Designing a nanobody against Repressor

Target, Repressor: MNSERGDMMCFDYSALIGRIIEKYGNRYAFAYAIGLSERSLSLKLNDKIGWRDSEIAKACELLSIPREEIQVYFFNYKVQNN

Starting nanobody, numbered sequentially along the chain: QVQLQESGGGLVQPGGSLRLSCAASGRLPNVVSPSWFRQAPGKEREFVAVAIRASGRTFYADSVQGRFTVSRDDAKNTVYLQMNSLKPEDTAVYYCAITKRTRSGDYYEYWGQGTQVTVSS

Modelled complex:
Amino acid sequence: MNSERGDMMCFDYSALIGRIIEKYGNRYAFAYAIGLSERSLSLKLNDKIGWRDSEIAKACELLSIPREEIQVYFFNYKVQNN
Amino acid sequence: QVQLQESGGGLVQPGGSLRLSCAASGRLPNVVSPSWFRQAPGKEREFVAVAIRASGRTFYADSVQGRFTVSRDDAKNTVYLQMNSLKPEDTAVYYCAITKRTRSGDYYEYWGQGTQVTVSS
Repeated sequence: MNSERGDMMCFDYSALIGRIIEKYGNRYAFAYAIGLSERSLSLKLNDKIGWRDSEIAKACELLSIPREEIQVYFFNYKVQNN
Repeated sequence: QVQLQESGGGLVQPGGSLRLSCAASGRLPNVVSPSWFRQAPGKEREFVAVAIRASGRTFYADSVQGRFTVSRDDAKNTVYLQMNSLKPEDTAVYYCAITKRTRSGDYYEYWGQGTQVTVSS
């Protein structure tokens, strides 16, 4: 299904990626820790597929992300000016 | 261009030990988080161990925890994997990998060519 510009928000996972590298060294080690395939994690981090609630909860536990900061890592919308 | 070369693989009996080395050739100014992976025949590559530069922490797959130790010698630009109490299920090609952070903040992974470890009676 194709996304249309303007009506769909895309998430920027740059902060999440940085936190992953800080805590686990690389995305592949983190994929192991969270129980995702390397491909699935890559697709999620590139905003190609979504995150399940349980996956976000596990990621926050593994990465020591407090509840009040979830939006910084998982719901950080890319800014688009028209 | 960065090239990684693993060494120290071989044939060993169950319960034995091996020490793998991973030496880098070329420039490695910002080596981050050297890691080890392995791939058994007919299986997907799996994570083994990582040494996290930022925290100094090490992290291991459950299957190797307590038996394998990752370490580094920054002066020689070399990463090691000490493998003790080896089991037949540890048989695989072992790869080292490093992650580098660029000036722009991007991350790149560089992979070695692999070294064979065979554990059998």

The target-binder complexes here are computer models, and every binding outcome is a prediction drawn from them, not a measurement.

1. The first mutant is E109Y, in the nanobody's CDR3. E109 forms a salt bridge with the target's R27 and rests against its Y28. Next to the starting design, this mutant is predicted to bind far worse, and it is dropped. It has no reliable modelled pose, so there are no new contacts to read. Tyrosine removes the charge that pairs with R27 and adds a bulky ring, and either could be responsible.

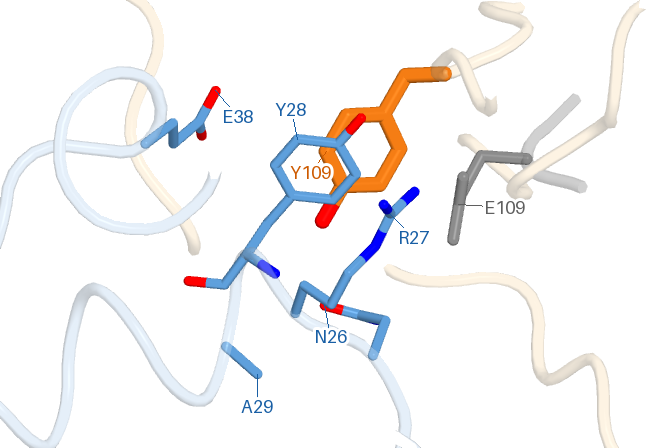
E109Y overlaid on the earlier design's pose near the target's R27, Y28 and E38, with the old side chain gray, the new one orange and target residues blue. In every panel, a dashed line is a polar contact in that particular model; the description keeps to bonds found in a majority of the models.

2. P34R changes a CDR1 proline that has no lasting contact with the target. It is worth a look because it improves predicted binding, and it becomes the best design so far. R34 makes no steady contact either, but the nanobody's V32 now packs against target I21. The effect is probably indirect: replacing a rigid proline may let the loop settle differently.

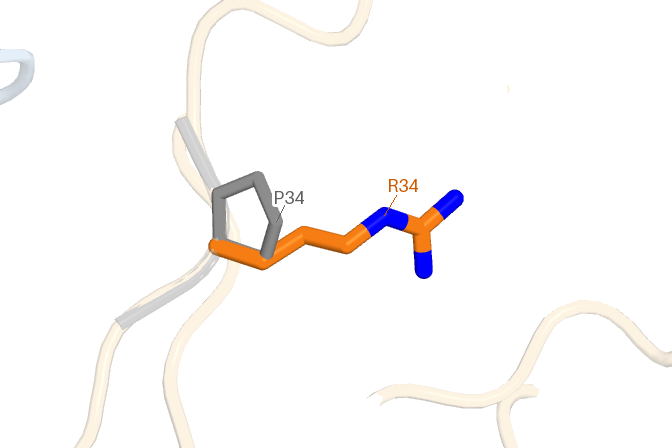
P34R, with no target residue close enough to be drawn.

3. Y107N and E109W go into CDR3 together. Y107 lies on I17, G18 and I21 of a target helix, while E109 pairs with target R27 and touches Y28. Predicted affinity falls sharply, so neither is kept. The model finds no convincing pose. A large aromatic replacing the acid at 109 echoes the first mutant, though the loss of the ring at 107 could also contribute.

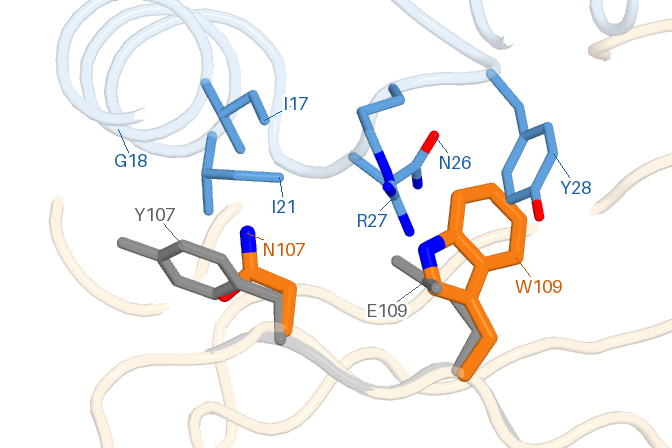
E109W and Y107N overlaid on the earlier design's pose, near the target's I17, I21, R27 and Y28.

4. This mutant combines R57N and F59Q in CDR2 with Y107F in CDR3. R57 hydrogen bonds to the backbone of target K23, F59 packs against target Y24, and Y107 covers the I17, G18 and I21 patch. With these mutations, predicted binding drops, and the set is discarded. N57 has no steady contact, while Q59 takes over the bond to the K23 backbone and still touches Y24. F107 keeps I17 and I21. Glutamine may be a poorer partner for the Y24 ring than phenylalanine, but this mutant cannot separate the three changes.

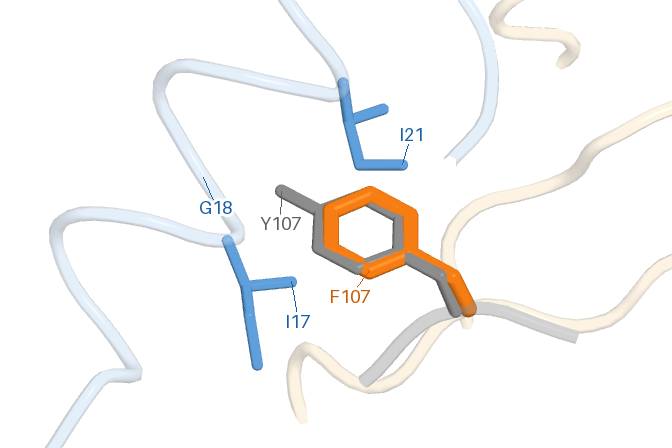
Y107F beside the target's I17, G18 and I21.

5. I52L alters a CDR2 residue that sits against the target's Y24 and G25. The mutation appears detrimental to predicted binding, so isoleucine stays. L52 retains both contacts and also reaches target K23, so the contacts alone don't explain the loss. The two side chains have the same size but branch at different points, which suggests that shape matters here.

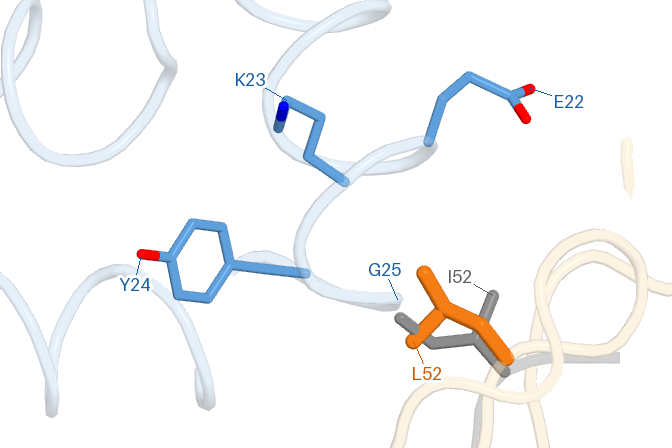
I52L beside the target's E22, K23, Y24 and G25.

6. Next come I52S, Y107D and E109D. On the target, I52 touches Y24 and G25, Y107 touches I17, G18 and I21, and E109 engages R27 and Y28. Compared with the best design so far, the mutant is predicted to bind much more weakly, and it is set aside. S52 only grazes I21, E22 and G25. D107 leaves the hydrophobic patch for a salt bridge with R27, while D109 packs against and hydrogen bonds to Y28 but lacks that bridge. Giving up nonpolar packing at both 52 and 107 is a plausible cause.

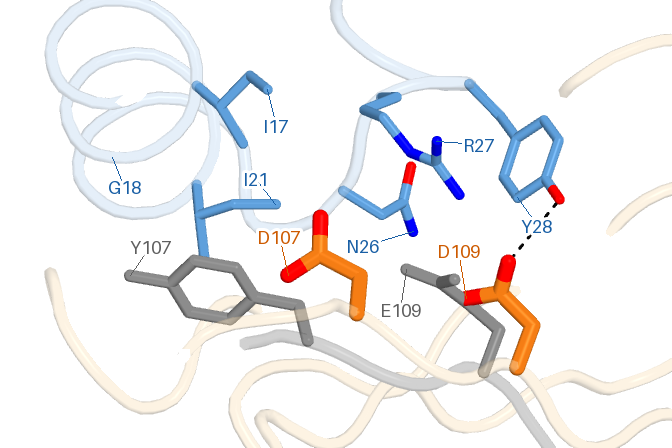
Y107D and E109D near the target's I17, I21, R27 and Y28.

7. Y107F on its own removes just the hydroxyl from the ring that lies on target I17, G18 and I21. It leaves predicted binding about where it was and is not adopted. F107 still packs on both isoleucines, so the hydroxyl and the G18 contact seem dispensable. This also points to the CDR2 mutations as the likelier source of the loss in mutant 4.

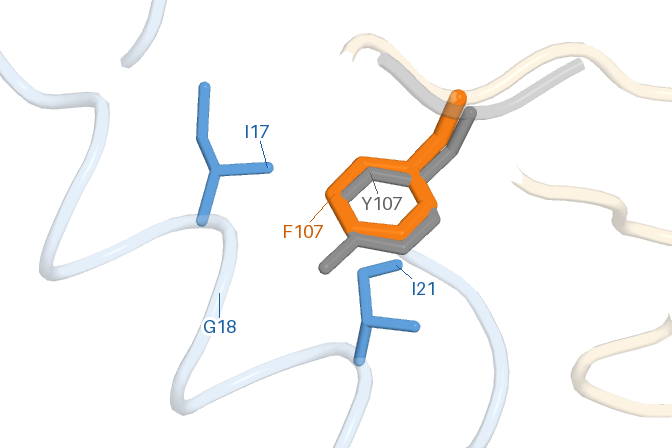
Y107F with the target's I17, G18 and I21.

8. F59V in CDR2 is paired with T99Q in CDR3. F59 rests on target Y24, and T99 only brushes target G25 and N26. Modelled affinity worsens, and both are dropped. V59 has no steady contact, while Q99 reaches target I21. Elsewhere, the nanobody's R57 packs on target Y24 and its D62 on target Y32. These gains apparently don't make up for the losses. The missing ring at 59 is a suspect, as in mutant 4, though it is not tested alone.

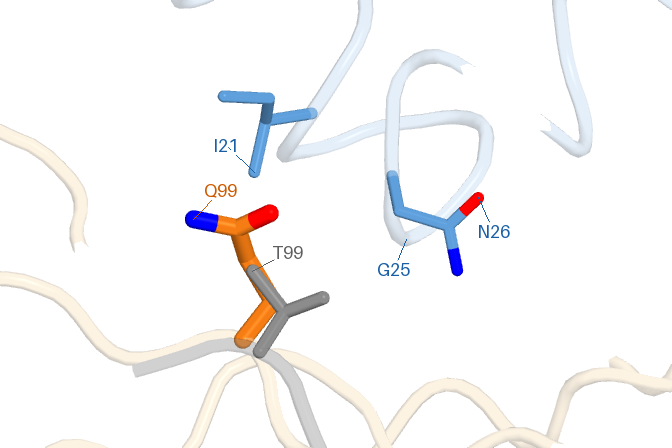
T99Q near the target's I21, G25 and N26.

9. V50W changes a CDR2 valine that lightly touches the target's Y24, G25, N26 and A29. Given this mutation, predicted binding drops steeply, and valine stays. No dependable pose emerges. With so many target residues already close by, there is probably no room for tryptophan. Light contact need not mean there is a cavity to fill.

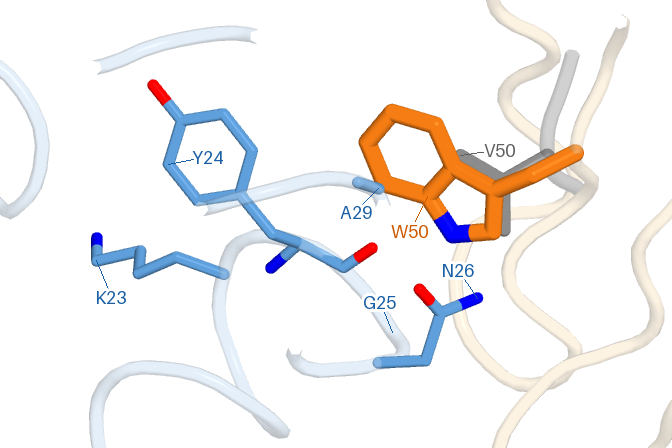
V50W among the target's K23, Y24, G25, N26 and A29.

10. S33R, R57D and Y107L change all three CDRs at once. S33 lies against target G25 and hydrogen bonds to its backbone, R57 bonds to the backbone of target K23, and Y107 covers target I17, G18 and I21. The combination appears highly detrimental to predicted binding and is discarded. The model cannot place it with confidence. Arginine may not fit where serine approaches the target backbone so closely, and aspartate cannot donate the bond R57 makes, but neither effect is isolated.

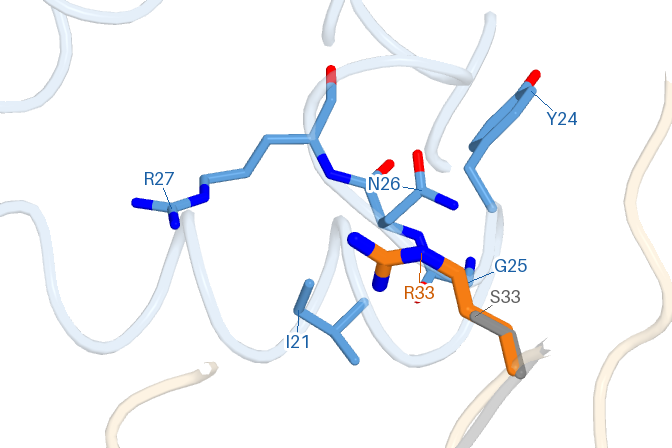
S33R overlaid on the earlier design's pose, near the target's Y24, G25 and N26.

11. Y107V and E109D shorten two CDR3 side chains, the ring on target I17, G18 and I21 and the acid that meets target R27 and Y28. Next to the best design so far, this mutant is predicted to bind better, and it takes over, carrying P34R with it. V107 keeps a nonpolar contact with I21. D109 preserves the R27 salt bridge and hydrogen bonds to Y28, and the nanobody's T99 now packs on target N26. The shorter pair may let the loop sit closer. Since E109D is also in mutant 6, it evidently does not guarantee a gain by itself.

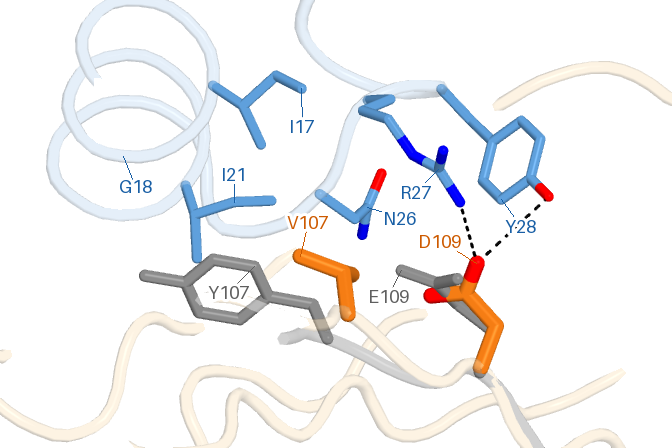
E109D and Y107V near the target's I17, I21, N26, R27 and Y28.

12. R53Y replaces a CDR2 arginine that has no regular partner on the target. The mutation doesn't noticeably move predicted binding and is not carried forward. Y53 finds no partner either, which likely explains why such a change in chemistry matters so little.

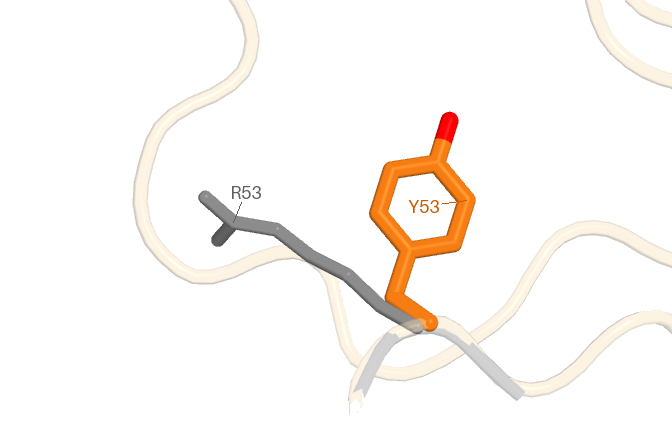
R53Y, with no target residue near enough to be shown.

13. R57K swaps one positive CDR2 side chain for another. In the best design so far, R57 only skims target K23. Predicted affinity is essentially maintained, and arginine stays. K57 makes no steady contact, so R57 seems to add little to the interface in this background.

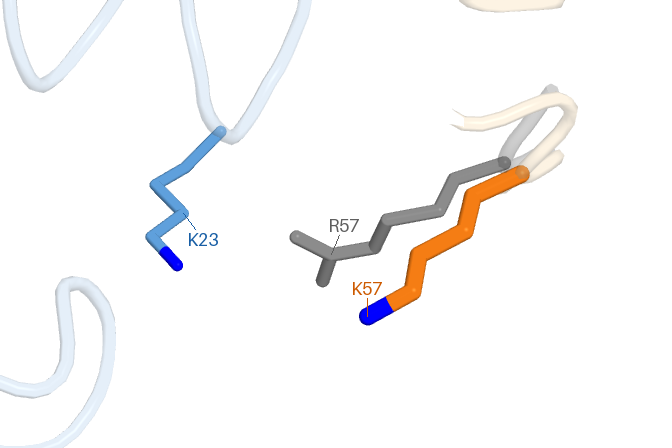
R57K beside the target's K23.

14. This mutant has V32A in CDR1, R57K in CDR2 and V107Y in CDR3. V32 and V107 both pack against target I21, and R57 skims target K23. With all three, predicted binding stays roughly level, and the best design so far is unchanged. A32 just brushes target I21 and G25, and K57 has no steady contact. Y107 reaches I17 as well as I21, but the nanobody's D109 loses its salt bridge to target R27. The wider packing may offset the lost bridge, so valine is not clearly the only good choice at 107.

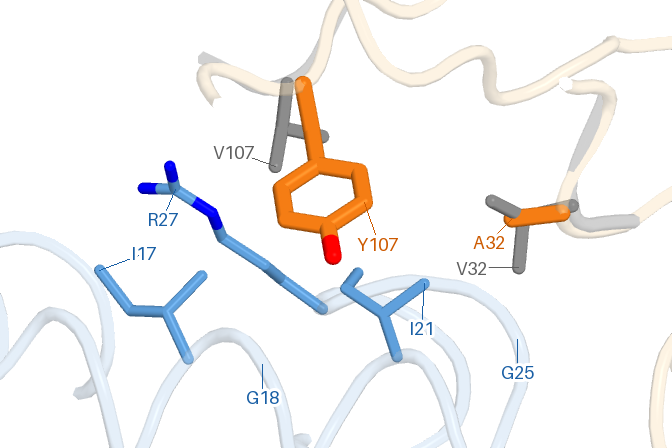
V107Y and V32A near the target's I17, G18, I21, G25 and R27.

15. S33G in CDR1 comes with V50N in CDR2. S33 packs against target G25 and bonds to its backbone, while V50 lightly touches target Y24, G25, N26 and A29. The pair appears strongly detrimental to predicted binding and is dropped. G33 loses the hydrogen bond and hardly meets G25, while N50 gains a bond to the Y24 backbone. That new bond may not repay the loss of the serine and the cost of putting a polar amide in a confined spot. How the two mutations share the loss is unknown.

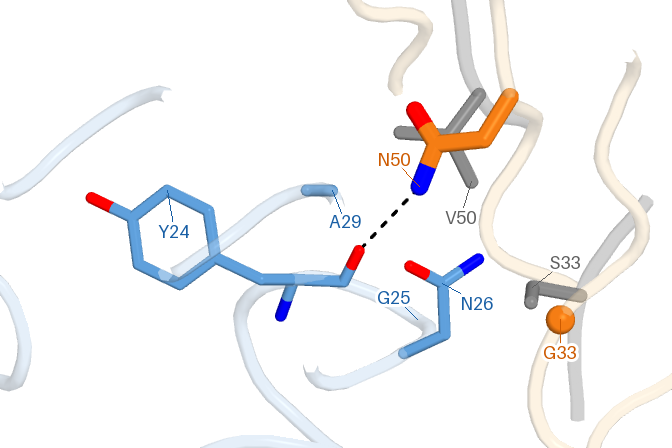
V50N and S33G near the target's Y24, G25, N26 and A29.

16. P29D and V32A in CDR1 are combined with K100I in CDR3. Neither P29 nor K100 has a steady target contact, and V32 packs on target I21. Against the best design so far, the mutant is predicted to bind better, and all three mutations are kept. D29 and I100 make no steady contact, and A32 only grazes target I21 and G25, but the nanobody's R101 now packs on I21. The loops may have shifted to let the nonpolar stem of R101 take over from V32. The contacts don't reveal which mutation is responsible.

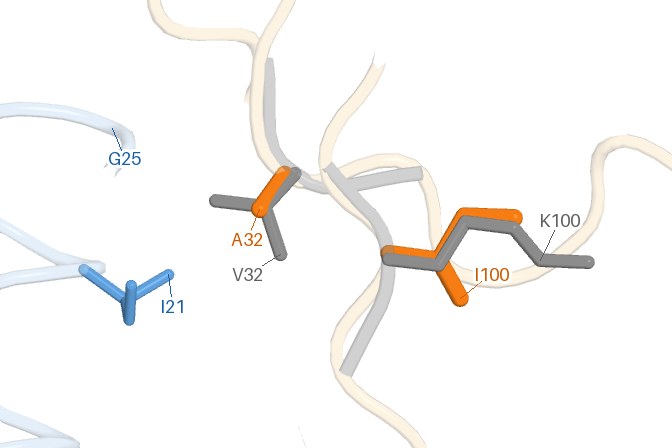
V32A and K100I near the target's I21 and G25.

17. T99N, R101G and V107T all lie in CDR3. T99 rests on target N26, and R101 and V107 both press on target I21. Together they badly impair predicted binding, so none is kept. N99 and T107 retain their contacts, but G101 loses I21, and the nanobody's D109 no longer hydrogen bonds to target Y28. Glycine may loosen the loop and threonine makes the I21 contact more polar, so several effects could be adding up.

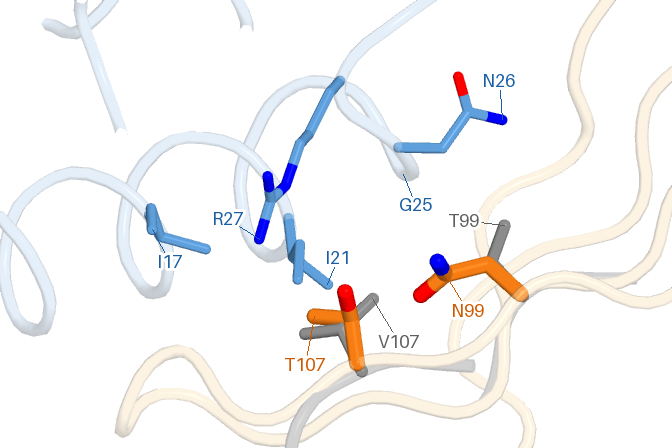
T99N and V107T near the target's I17, I21, G25, N26 and R27.

The best design overall is mutant 16, which carries P29D, V32A, P34R, K100I, Y107V and E109D. It is predicted to bind far better than the starting nanobody, and its interface is modelled with confidence.

Final sequence: QVQLQESGGGLVQPGGSLRLSCAASGRLDNVASRSWFRQAPGKEREFVAVAIRASGRTFYADSVQGRFTVSRDDAKNTVYLQMNSLKPEDTAVYYCAITIRTRSGDVYDYWGQGTQVTVSS

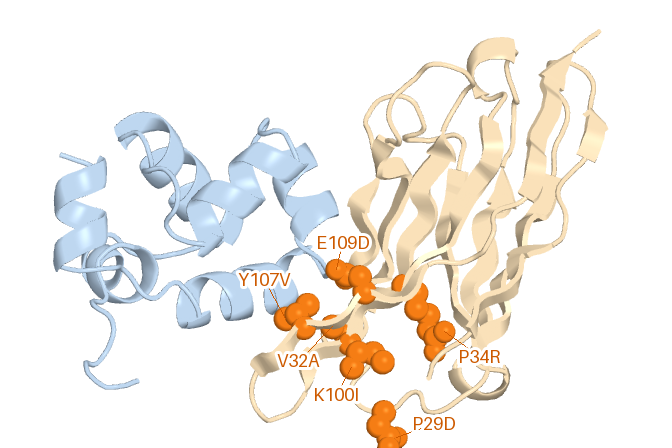
The whole final complex, with the target pale blue, the nanobody pale orange and the side chains that differ from the start shown as orange spheres.

So what does this target want? In CDR3, the predictions favor an acid at 109 facing the target's R27 and Y28, with aspartate able to bond to both. They also favor nonpolar contact with target I21, supplied here by V107 and R101. Valine, tyrosine and phenylalanine are all workable at 107, while T99 rests on target N26.

Around the target's Y24, G25 and N26, the predictions favor a close fit: serine at 33 to bond to the G25 backbone, a small nonpolar residue at 50, isoleucine at 52 and an aromatic ring at 59. The nanobody's S35 also bonds to N26, and in the final model F59 extends to target A29, Y32 and A33.

The framework supplies the rest, though none of it is varied here. F37 and W111 pack on target Y28, and F47 on target A29 and Y32. A61 and the backbone of D62 also meet Y32, and R45 forms a salt bridge with target E38.

The predictions argue against large aromatics at 50 and 109, and against even leucine at 52. Replacing S33 or F59, removing the R101 side chain or making 107 small and polar also looks risky, though that evidence comes only from combined mutations. Position 53 tolerates tyrosine and 57 tolerates lysine. Loop positions off the contact surface still deserve testing, since P34R improves predicted binding without making any steady contact of its own.